Tuning an antibody against a Mucilaginibacter ester cyclase

Our target is an ester cyclase from Mucilaginibacter, possibly a single domain of the protein.

Target sequence: MNNTNKDFIIRWFTEVWNNSNPAVMDEMLHPDVKVHGVGETFTGSHLFKDFYDDFRKVYSNLKFDIEKMISEGDEIAALVNVFGIHTATGKEVHFSGVTIAKIEDGVLTSGWNYFDFLGLSKQVGNLEPEQLRK

The binder is an antibody Fv with a heavy chain (HC) and a light chain (LC).

Starting sequences: VH: DVQLQESGPSLVKPSQTLSLTCSVTGDSISSHFWSWIRKFPGNRLEYMGYVAYNGKTYYNPSLKSRISITRDTSKNQYYLDLNSVTTEDTATYYCANDNRGYWGQGTLVTVSA VL: DIVLTQSPATLSVTPGNSVSLSCRASQSVGRALHWYQQKSHESPRLLIKYASQLMSGIPSRFSGSGSGTDFTLSINSVETEDFGMYFCQQHESLSTTFGGGTKLEIK

Predicted complex (target, then binder):
Amino acid sequence: MNNTNKDFIIRWFTEVWNNSNPAVMDEMLHPDVKVHGVGETFTGSHLFKDFYDDFRKVYSNLKFDIEKMISEGDEIAALVNVFGIHTATGKEVHFSGVTIAKIEDGVLTSGWNYFDFLGLSKQVGNLEPEQLRK
Amino acid sequence: DVQLQESGPSLVKPSQTLSLTCSVTGDSISSHFWSWIRKFPGNRLEYMGYVAYNGKTYYNPSLKSRISITRDTSKNQYYLDLNSVTTEDTATYYCANDNRGYWGQGTLVTVSA
Amino acid sequence: DIVLTQSPATLSVTPGNSVSLSCRASQSVGRALHWYQQKSHESPRLLIKYASQLMSGIPSRFSGSGSGTDFTLSINSVETEDFGMYFCQQHESLSTTFGGGTKLEIK
Repeated sequence: MNNTNKDFIIRWFTEVWNNSNPAVMDEMLHPDVKVHGVGETFTGSHLFKDFYDDFRKVYSNLKFDIEKMISEGDEIAALVNVFGIHTATGKEVHFSGVTIAKIEDGVLTSGWNYFDFLGLSKQVGNLEPEQLRK
Repeated sequence: DVQLQESGPSLVKPSQTLSLTCSVTGDSISSHFWSWIRKFPGNRLEYMGYVAYNGKTYYNPSLKSRISITRDTSKNQYYLDLNSVTTEDTATYYCANDNRGYWGQGTLVTVSA
Repeated sequence: DIVLTQSPATLSVTPGNSVSLSCRASQSVGRALHWYQQKSHESPRLLIKYASQLMSGIPSRFSGSGSGTDFTLSINSVETEDFGMYFCQQHESLSTTFGGGTKLEIK
């Protein structure tokens, strides 16, 4: 049902990112979740938890705003605006992207992330995208 | 298991540079974030900064003009240099991967004439 | 900067009794608050991440709660090994900061 997928992705950004509550990942992520587009593709919810902790060292005060959602079948795409502060420089940043999530039996099994990391790098004075990896 | 161990002098004179080494085993410093944290007499903790997997650094603004954190990935070590120390820099210094709960044992550095 | 205020500064307790330690943030940190224990001559030991996630190897008598600005560390049936300092740490804003600590001591 389209509303179920939308409720899932709203809860994901609200709790995990906007409330800094990664405990919900145990409920929301399949242990073998495949994650694309935040560096090299990896498999495993534990690796996403590592990425999450490391990302929060680089960017502080993160807020994710869902601009648009499109759901079909067991997949949902969300257009997302991200606001935060680059920790090392104190600069405010804003960038956008799309997350596509495959949700099976109430858990996320695959995620695809396509965000404007080049634009983000320019805002903080770096042109190399590896600063956005773990 | 990941282990961190601080090494360096226990006594430094005012106006000198405090230099410490953290030796890391069980994980590569080319992954994650590697921090320096100090505890003053009276139990106040201060986060000093980090060096990241890609060599980028963050420094606490209160120390920014005096602090340098560097690394040597071939030795799996990272370093703290704190310039122009005063007696107010007397503290126990820890290296840590604090996101993962790994801390060194700490080394007391006394700044005294 | 986000200031963390821990109370009480000292808490005297008889082993077997339960206690609660408070950490209050000057502005919201969501759930980005961690708890440490530090015994004499030891390094800090991470007990709880993100307000309530108990770290591996930490006894279940420890628990954490709270969100936003008010956080609590609870110890059910305090044991003699639990005496020492307890610190909270936030990592929501620019520089992670620590509270001033609560000393847990034998009554």

The site includes target helix residues P22, A23 and much of D50 to V58, with neighboring loops and strands around N19 to N21, N61 and I85 to A88. Binder residues always carry HC or LC here, and unlabelled residues are the target's. Numbering runs sequentially along each chain.

Every structure and outcome here is computed, with nothing measured in a lab. Each mutant is made from the running best, initially the starting design, and only improvements are carried forward.

What impact does LC Y50D have on binding strength?

Result: Predicted binding strength falls sharply. In CDR-L2, the tyrosine rests against P22 and Y52 and hydrogen-bonds to D53. With aspartate, the binder cannot be placed reliably. Losing the ring probably removes useful packing, and the new negative charge may repel D53.

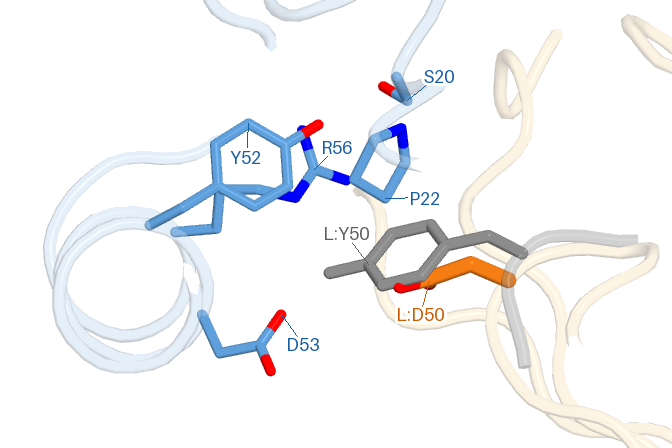
LC Y50D is laid onto the earlier pose, with the old side chain gray, the new one orange, and target residues including P22, Y52 and D53 blue. Here and below, any dashes link polar atoms that lie close in one sampled model; some don't hold up in repeat predictions, and the text doesn't count them.

Following HC S35E, how does the binder compare with the running best?

Result: It is predicted to bind comparably. This CDR-H1 serine only grazes K57, whereas glutamate forms a salt bridge with it. Hydrogen bonds also appear from LC Y50 to R56 and from LC S93 to N61. The contacts do not explain why this brings no gain, and serine stays.

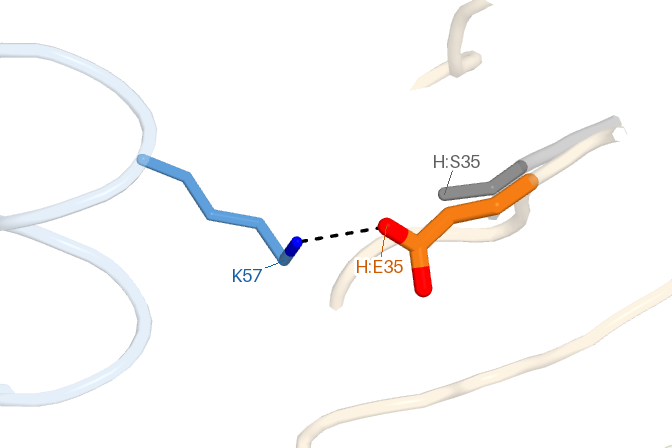
HC S35E is shown beside target K57.

Does HC F33Q damage binding to the target?

Result: It does; modelled binding suffers badly. The CDR-H1 phenylalanine lies across D54, K57 and V58, and the glutamine mutant has no dependable pose. A polar amide seems a poor cover for valine and the hydrocarbon stem of lysine.

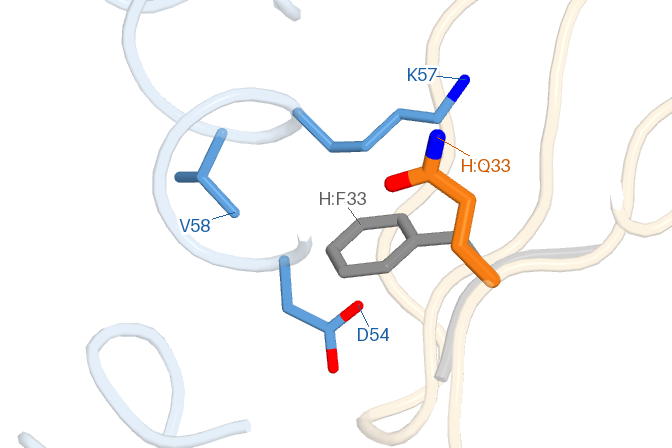
HC F33Q is overlaid on the earlier pose with target D54, K57 and V58.

Is the HC S35P mutant worse at binding than the running best?

Result: Yes, it is predicted to be worse. Serine makes only glancing contact with K57, yet proline leaves the pose uncertain. The cause may lie within the antibody, since proline restricts the backbone and removes its amide hydrogen.

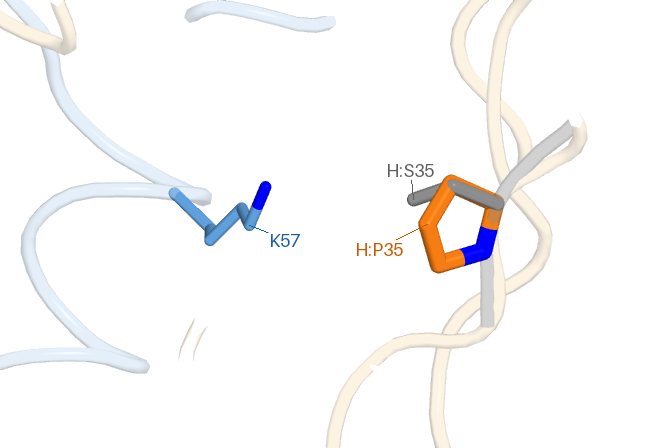
HC S35P is shown near target K57.

Does HC F33M raise, lower or preserve binding?

Result: It preserves predicted binding. Methionine covers D54, K57 and V58 as phenylalanine does, and HC N54 gains contact with Q131. This suggests that nonpolar bulk matters more here than an aromatic ring. The running best keeps phenylalanine.

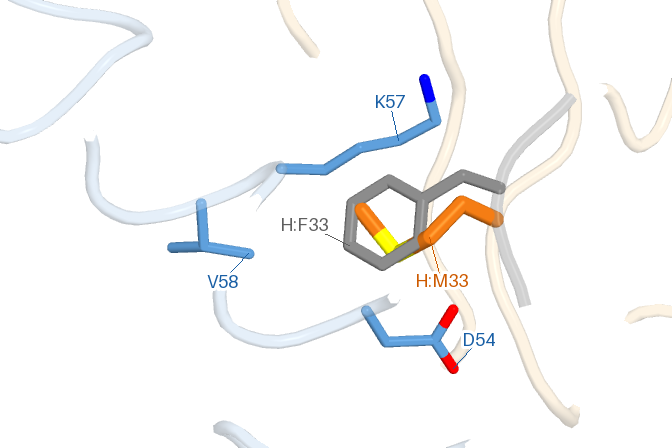
HC F33M is shown with target D54, K57 and V58.

What does LC R31N do to binding strength?

Result: Computed binding strength drops steeply. This CDR-L1 arginine lies against N21 and hydrogen-bonds to it, while its backbone bonds to the backbone of N19. Asparagine yields no trustworthy placement, perhaps because it is too short to engage that loop in the same way.

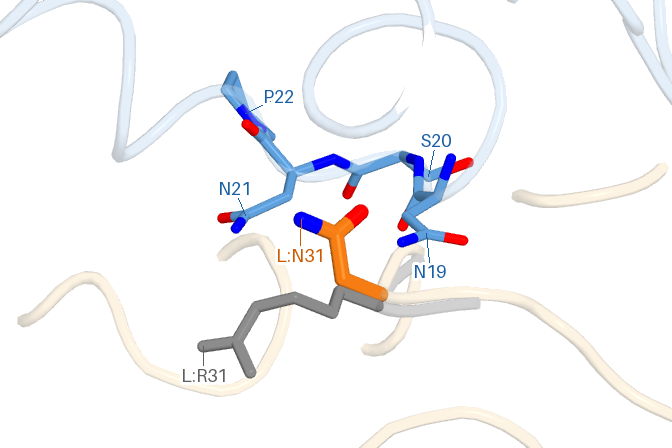
LC R31N is laid onto the earlier pose beside target N19 to P22.

After LC L94I, how does binding compare with the running best?

Result: The mutant is predicted to bind better. Leucine in CDR-L3 touches I85, while isoleucine settles against T87. Branching closer to the backbone may fit this surface more neatly. The mutant becomes the running best.

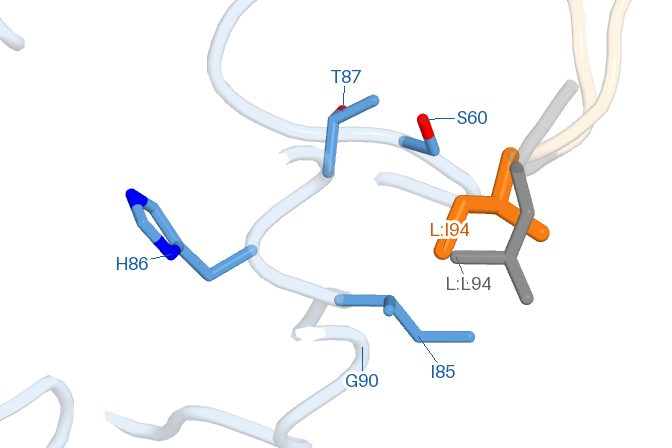
LC L94I is shown with target S60, I85, H86, T87 and G90.

Does HC F33H harm binding?

Result: It does; predicted binding suffers greatly. Phenylalanine's seat on D54, K57 and V58 gives way to an unreliable pose. Histidine is aromatic but smaller and more polar, which supports the idea that this patch prefers a nonpolar partner.

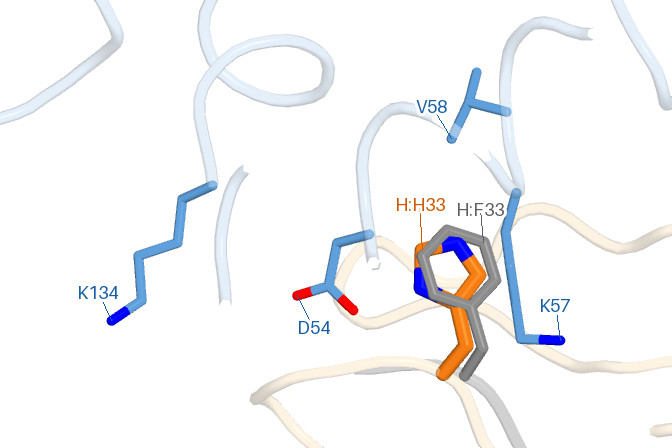
HC F33H is shown with target D54, K57, V58 and K134.

Is LC A32L worse at binding than the running best?

Result: Yes, it is computed to be far worse. The CDR-L1 alanine just brushes S20 and R56, and with leucine no convincing complex emerges. There may be too little room for the larger side chain.

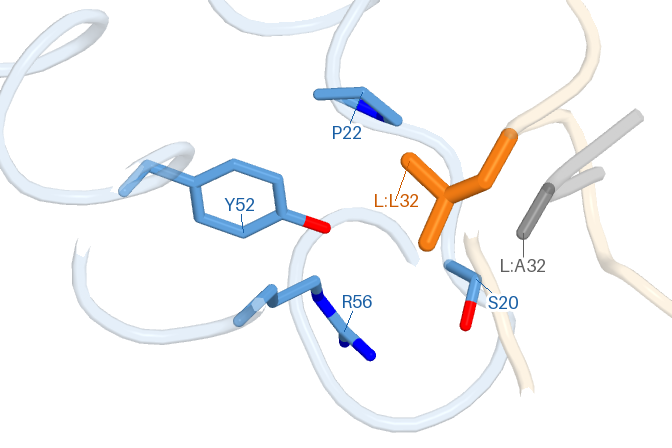
LC A32L is shown among target S20, P22, Y52 and R56.

Consider HC Y50H. Does it raise, lower or preserve binding?

Result: It lowers predicted binding substantially. This CDR-H2 tyrosine leans on K57 and hydrogen-bonds to that residue's backbone. Histidine keeps the packing but loses the bond, probably for lack of reach. New packing between HC Y53 and Q131 does not appear to compensate.

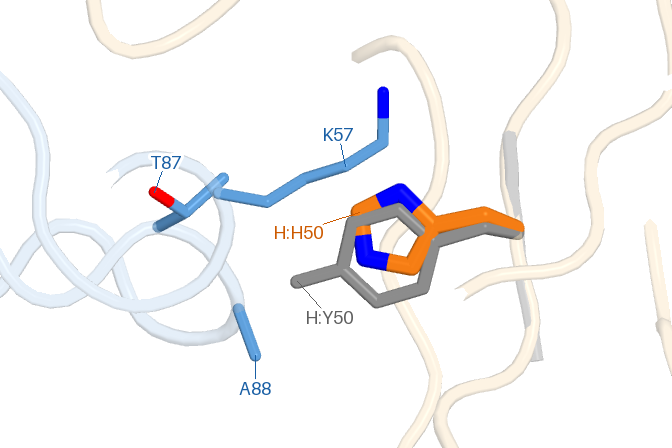
HC Y50H is shown with target K57, T87 and A88.

How does HC D98E affect binding strength?

Result: Predicted binding strength decreases. Either acid forms a salt bridge from CDR-H3 to K57. With glutamate, however, neighboring HC N99 loses its hydrogen bond to the D53 backbone and its packing against D53 and K57. The extra methylene may push the loop out of position.

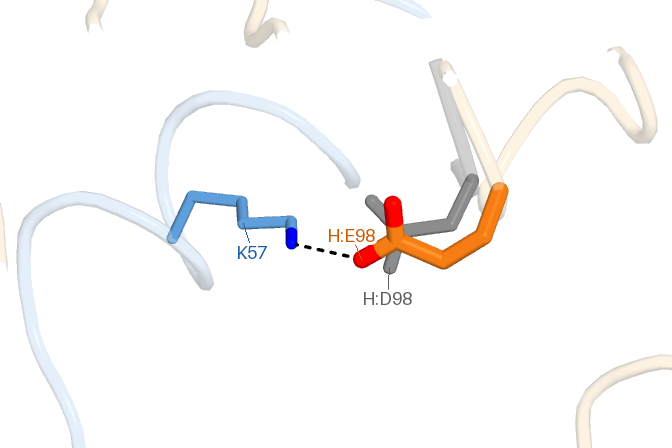
HC D98E is shown beside target K57.

Following LC H91N, how does the binder compare with the running best?

Result: It is predicted to bind far better. The CDR-L3 histidine touches K57 and uses its own backbone to hydrogen-bond to R56. Asparagine gives up the K57 contact, keeps the backbone bond and adds a side-chain bond to R56. Its compact amide plausibly suits the arginine's hydrogen-bond donors. This mutation joins LC L94I in the running best.

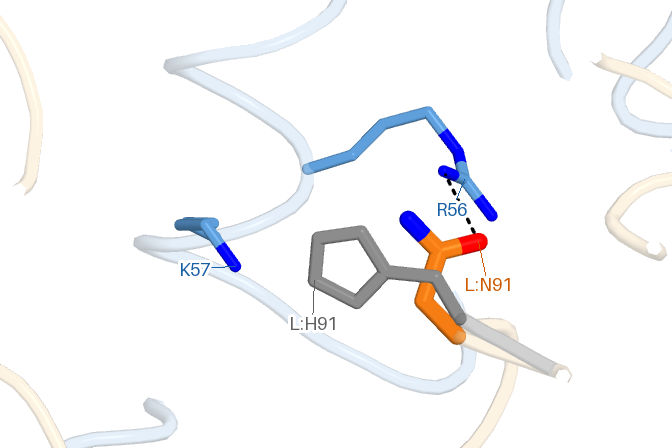
LC H91N is shown with target R56 and K57.

On this new background, does LC A32L damage binding?

Result: It does; modelled binding again suffers badly. Leucine presses against S20 and R56, which alanine hardly reaches. Meanwhile LC R31 loses its backbone bond to N19, LC Y50 its hydrogen bond to R56, and LC Q53 its contact with A23. The added bulk seems to wedge these neighbors away from the target.

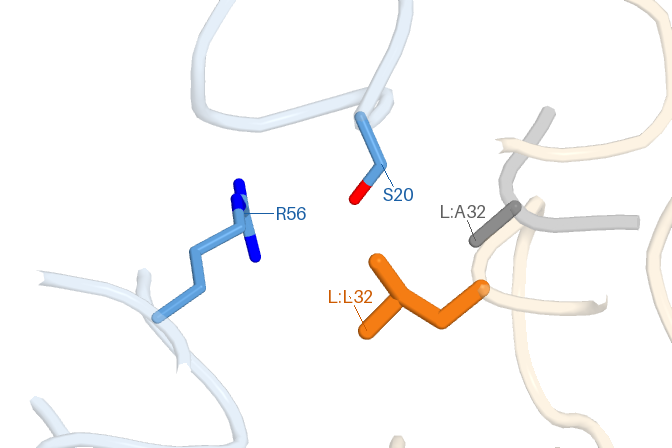
LC A32L is shown with target S20 and R56.

Is the LC Q53E mutant a worse binder than the running best?

Result: No, it is predicted to be about equivalent. Glutamine in CDR-L2 touches A23. Glutamate touches both P22 and A23 and hydrogen-bonds to the A23 backbone, while HC R100 gains packing against D50 and a salt bridge to D54. These additions bring no clear benefit, for reasons the contacts leave open, and glutamine stays.

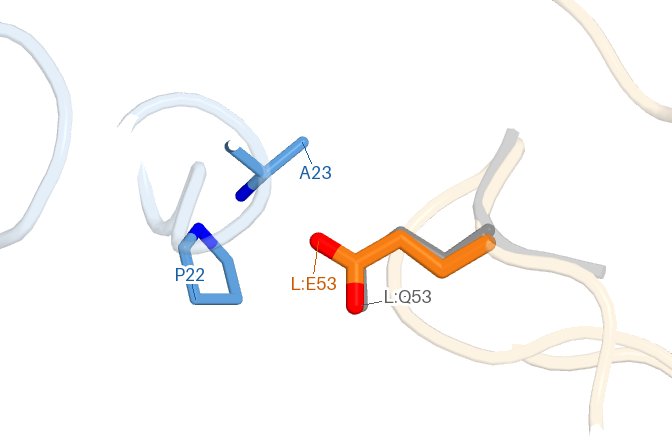
LC Q53E is shown with target P22 and A23.

Does LC Y50R raise, lower or preserve binding?

Result: It lowers computed binding sharply. Tyrosine now hydrogen-bonds to both D53 and R56 while resting on P22 and Y52. Arginine leaves the binder without a reliable pose. Since both an acid and a base fare badly, the neutral ring and its hydroxyl are probably what fit here.

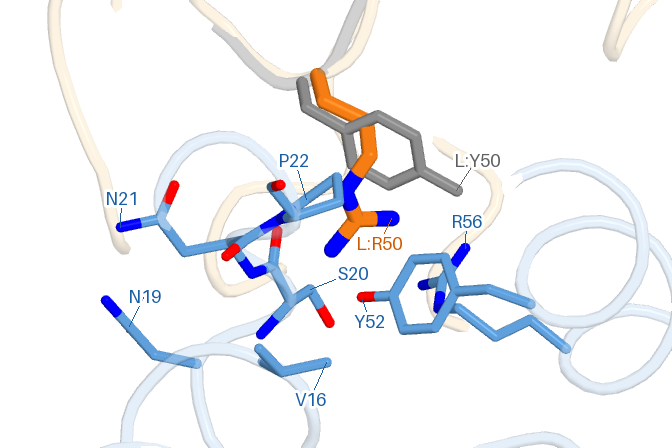
LC Y50R is overlaid on the earlier pose with target residues including P22, Y52 and R56.

What impact does HC F33E have on binding strength?

Result: Predicted binding strength decreases greatly. Phenylalanine covers D54, K57 and V58, but the glutamate mutant cannot be positioned with confidence. As with glutamine and histidine, polarity is the likely problem, possibly compounded by repulsion from D54.

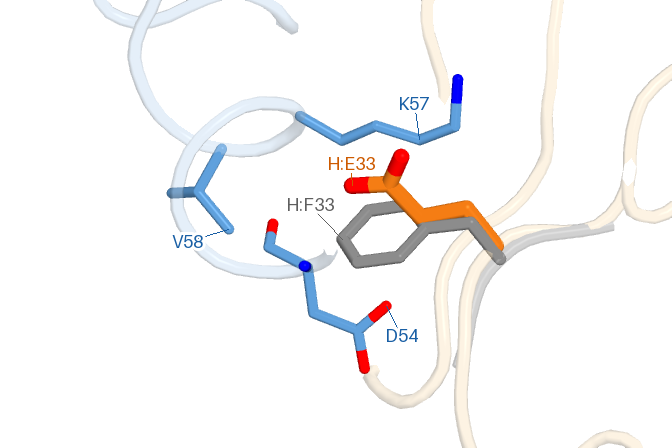
HC F33E is laid onto the earlier pose beside target D54, K57 and V58.

After LC E92L, how does the binder compare with the running best?

Result: It is expected to bind far worse. This CDR-L3 glutamate hydrogen-bonds to S20, forms a salt bridge with R56 and pairs backbone to backbone with N61. The leucine mutant has no credible pose, probably because a hydrocarbon cannot replace the carboxylate's polar interactions.

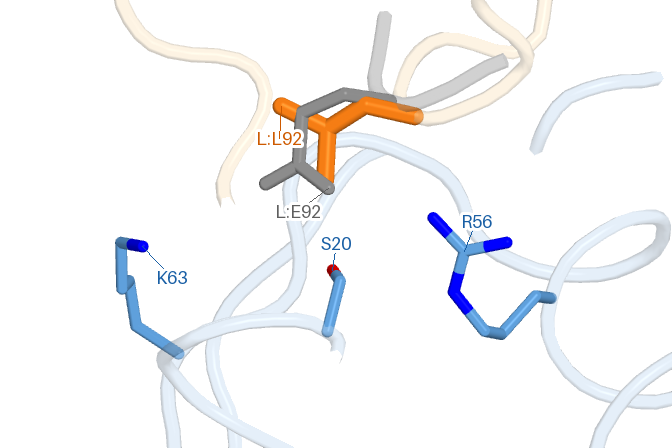
LC E92L is overlaid on the earlier pose with target S20, R56 and K63.

The best design overall is LC L94I/H91N, with HC unchanged. It is predicted to bind far better than the start, and its interface is modelled with confidence.

Final sequences: VH: DVQLQESGPSLVKPSQTLSLTCSVTGDSISSHFWSWIRKFPGNRLEYMGYVAYNGKTYYNPSLKSRISITRDTSKNQYYLDLNSVTTEDTATYYCANDNRGYWGQGTLVTVSA VL: DIVLTQSPATLSVTPGNSVSLSCRASQSVGRALHWYQQKSHESPRLLIKYASQLMSGIPSRFSGSGSGTDFTLSINSVETEDFGMYFCQQNESISTTFGGGTKLEIK

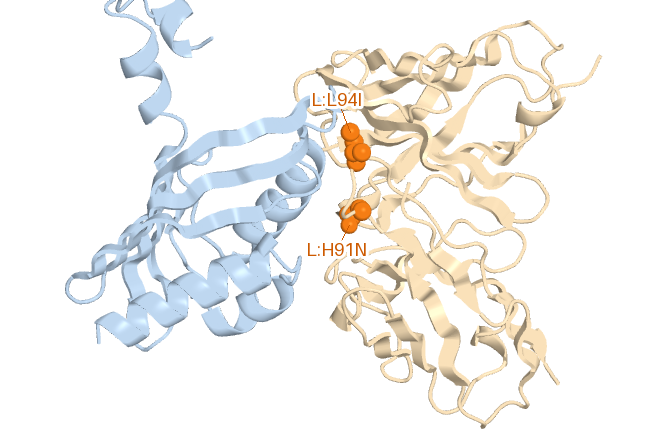
The final complex is shown with the target pale blue, the binder pale orange, and the LC L94I/H91N side chains as orange spheres.

So what does this target want from a binder? The predictions favor well-fitted polar partners around R56 and K57. For R56, that means a compact amide at LC 91 and an acid at LC 92. For K57, it means the short acid at HC 98 and a tyrosine at HC 50 that reaches the target backbone.

Around that center, they favor phenylalanine or methionine at HC 33, tyrosine at LC 50 against P22 and Y52, arginine at LC 31 beside N21, and isoleucine at LC 94 against T87. They argue against polar residues at HC 33, charge at LC 50, proline at HC 35, and extra bulk at LC 32 or extra length at HC 98, where a larger side chain can cost its neighbors their contacts.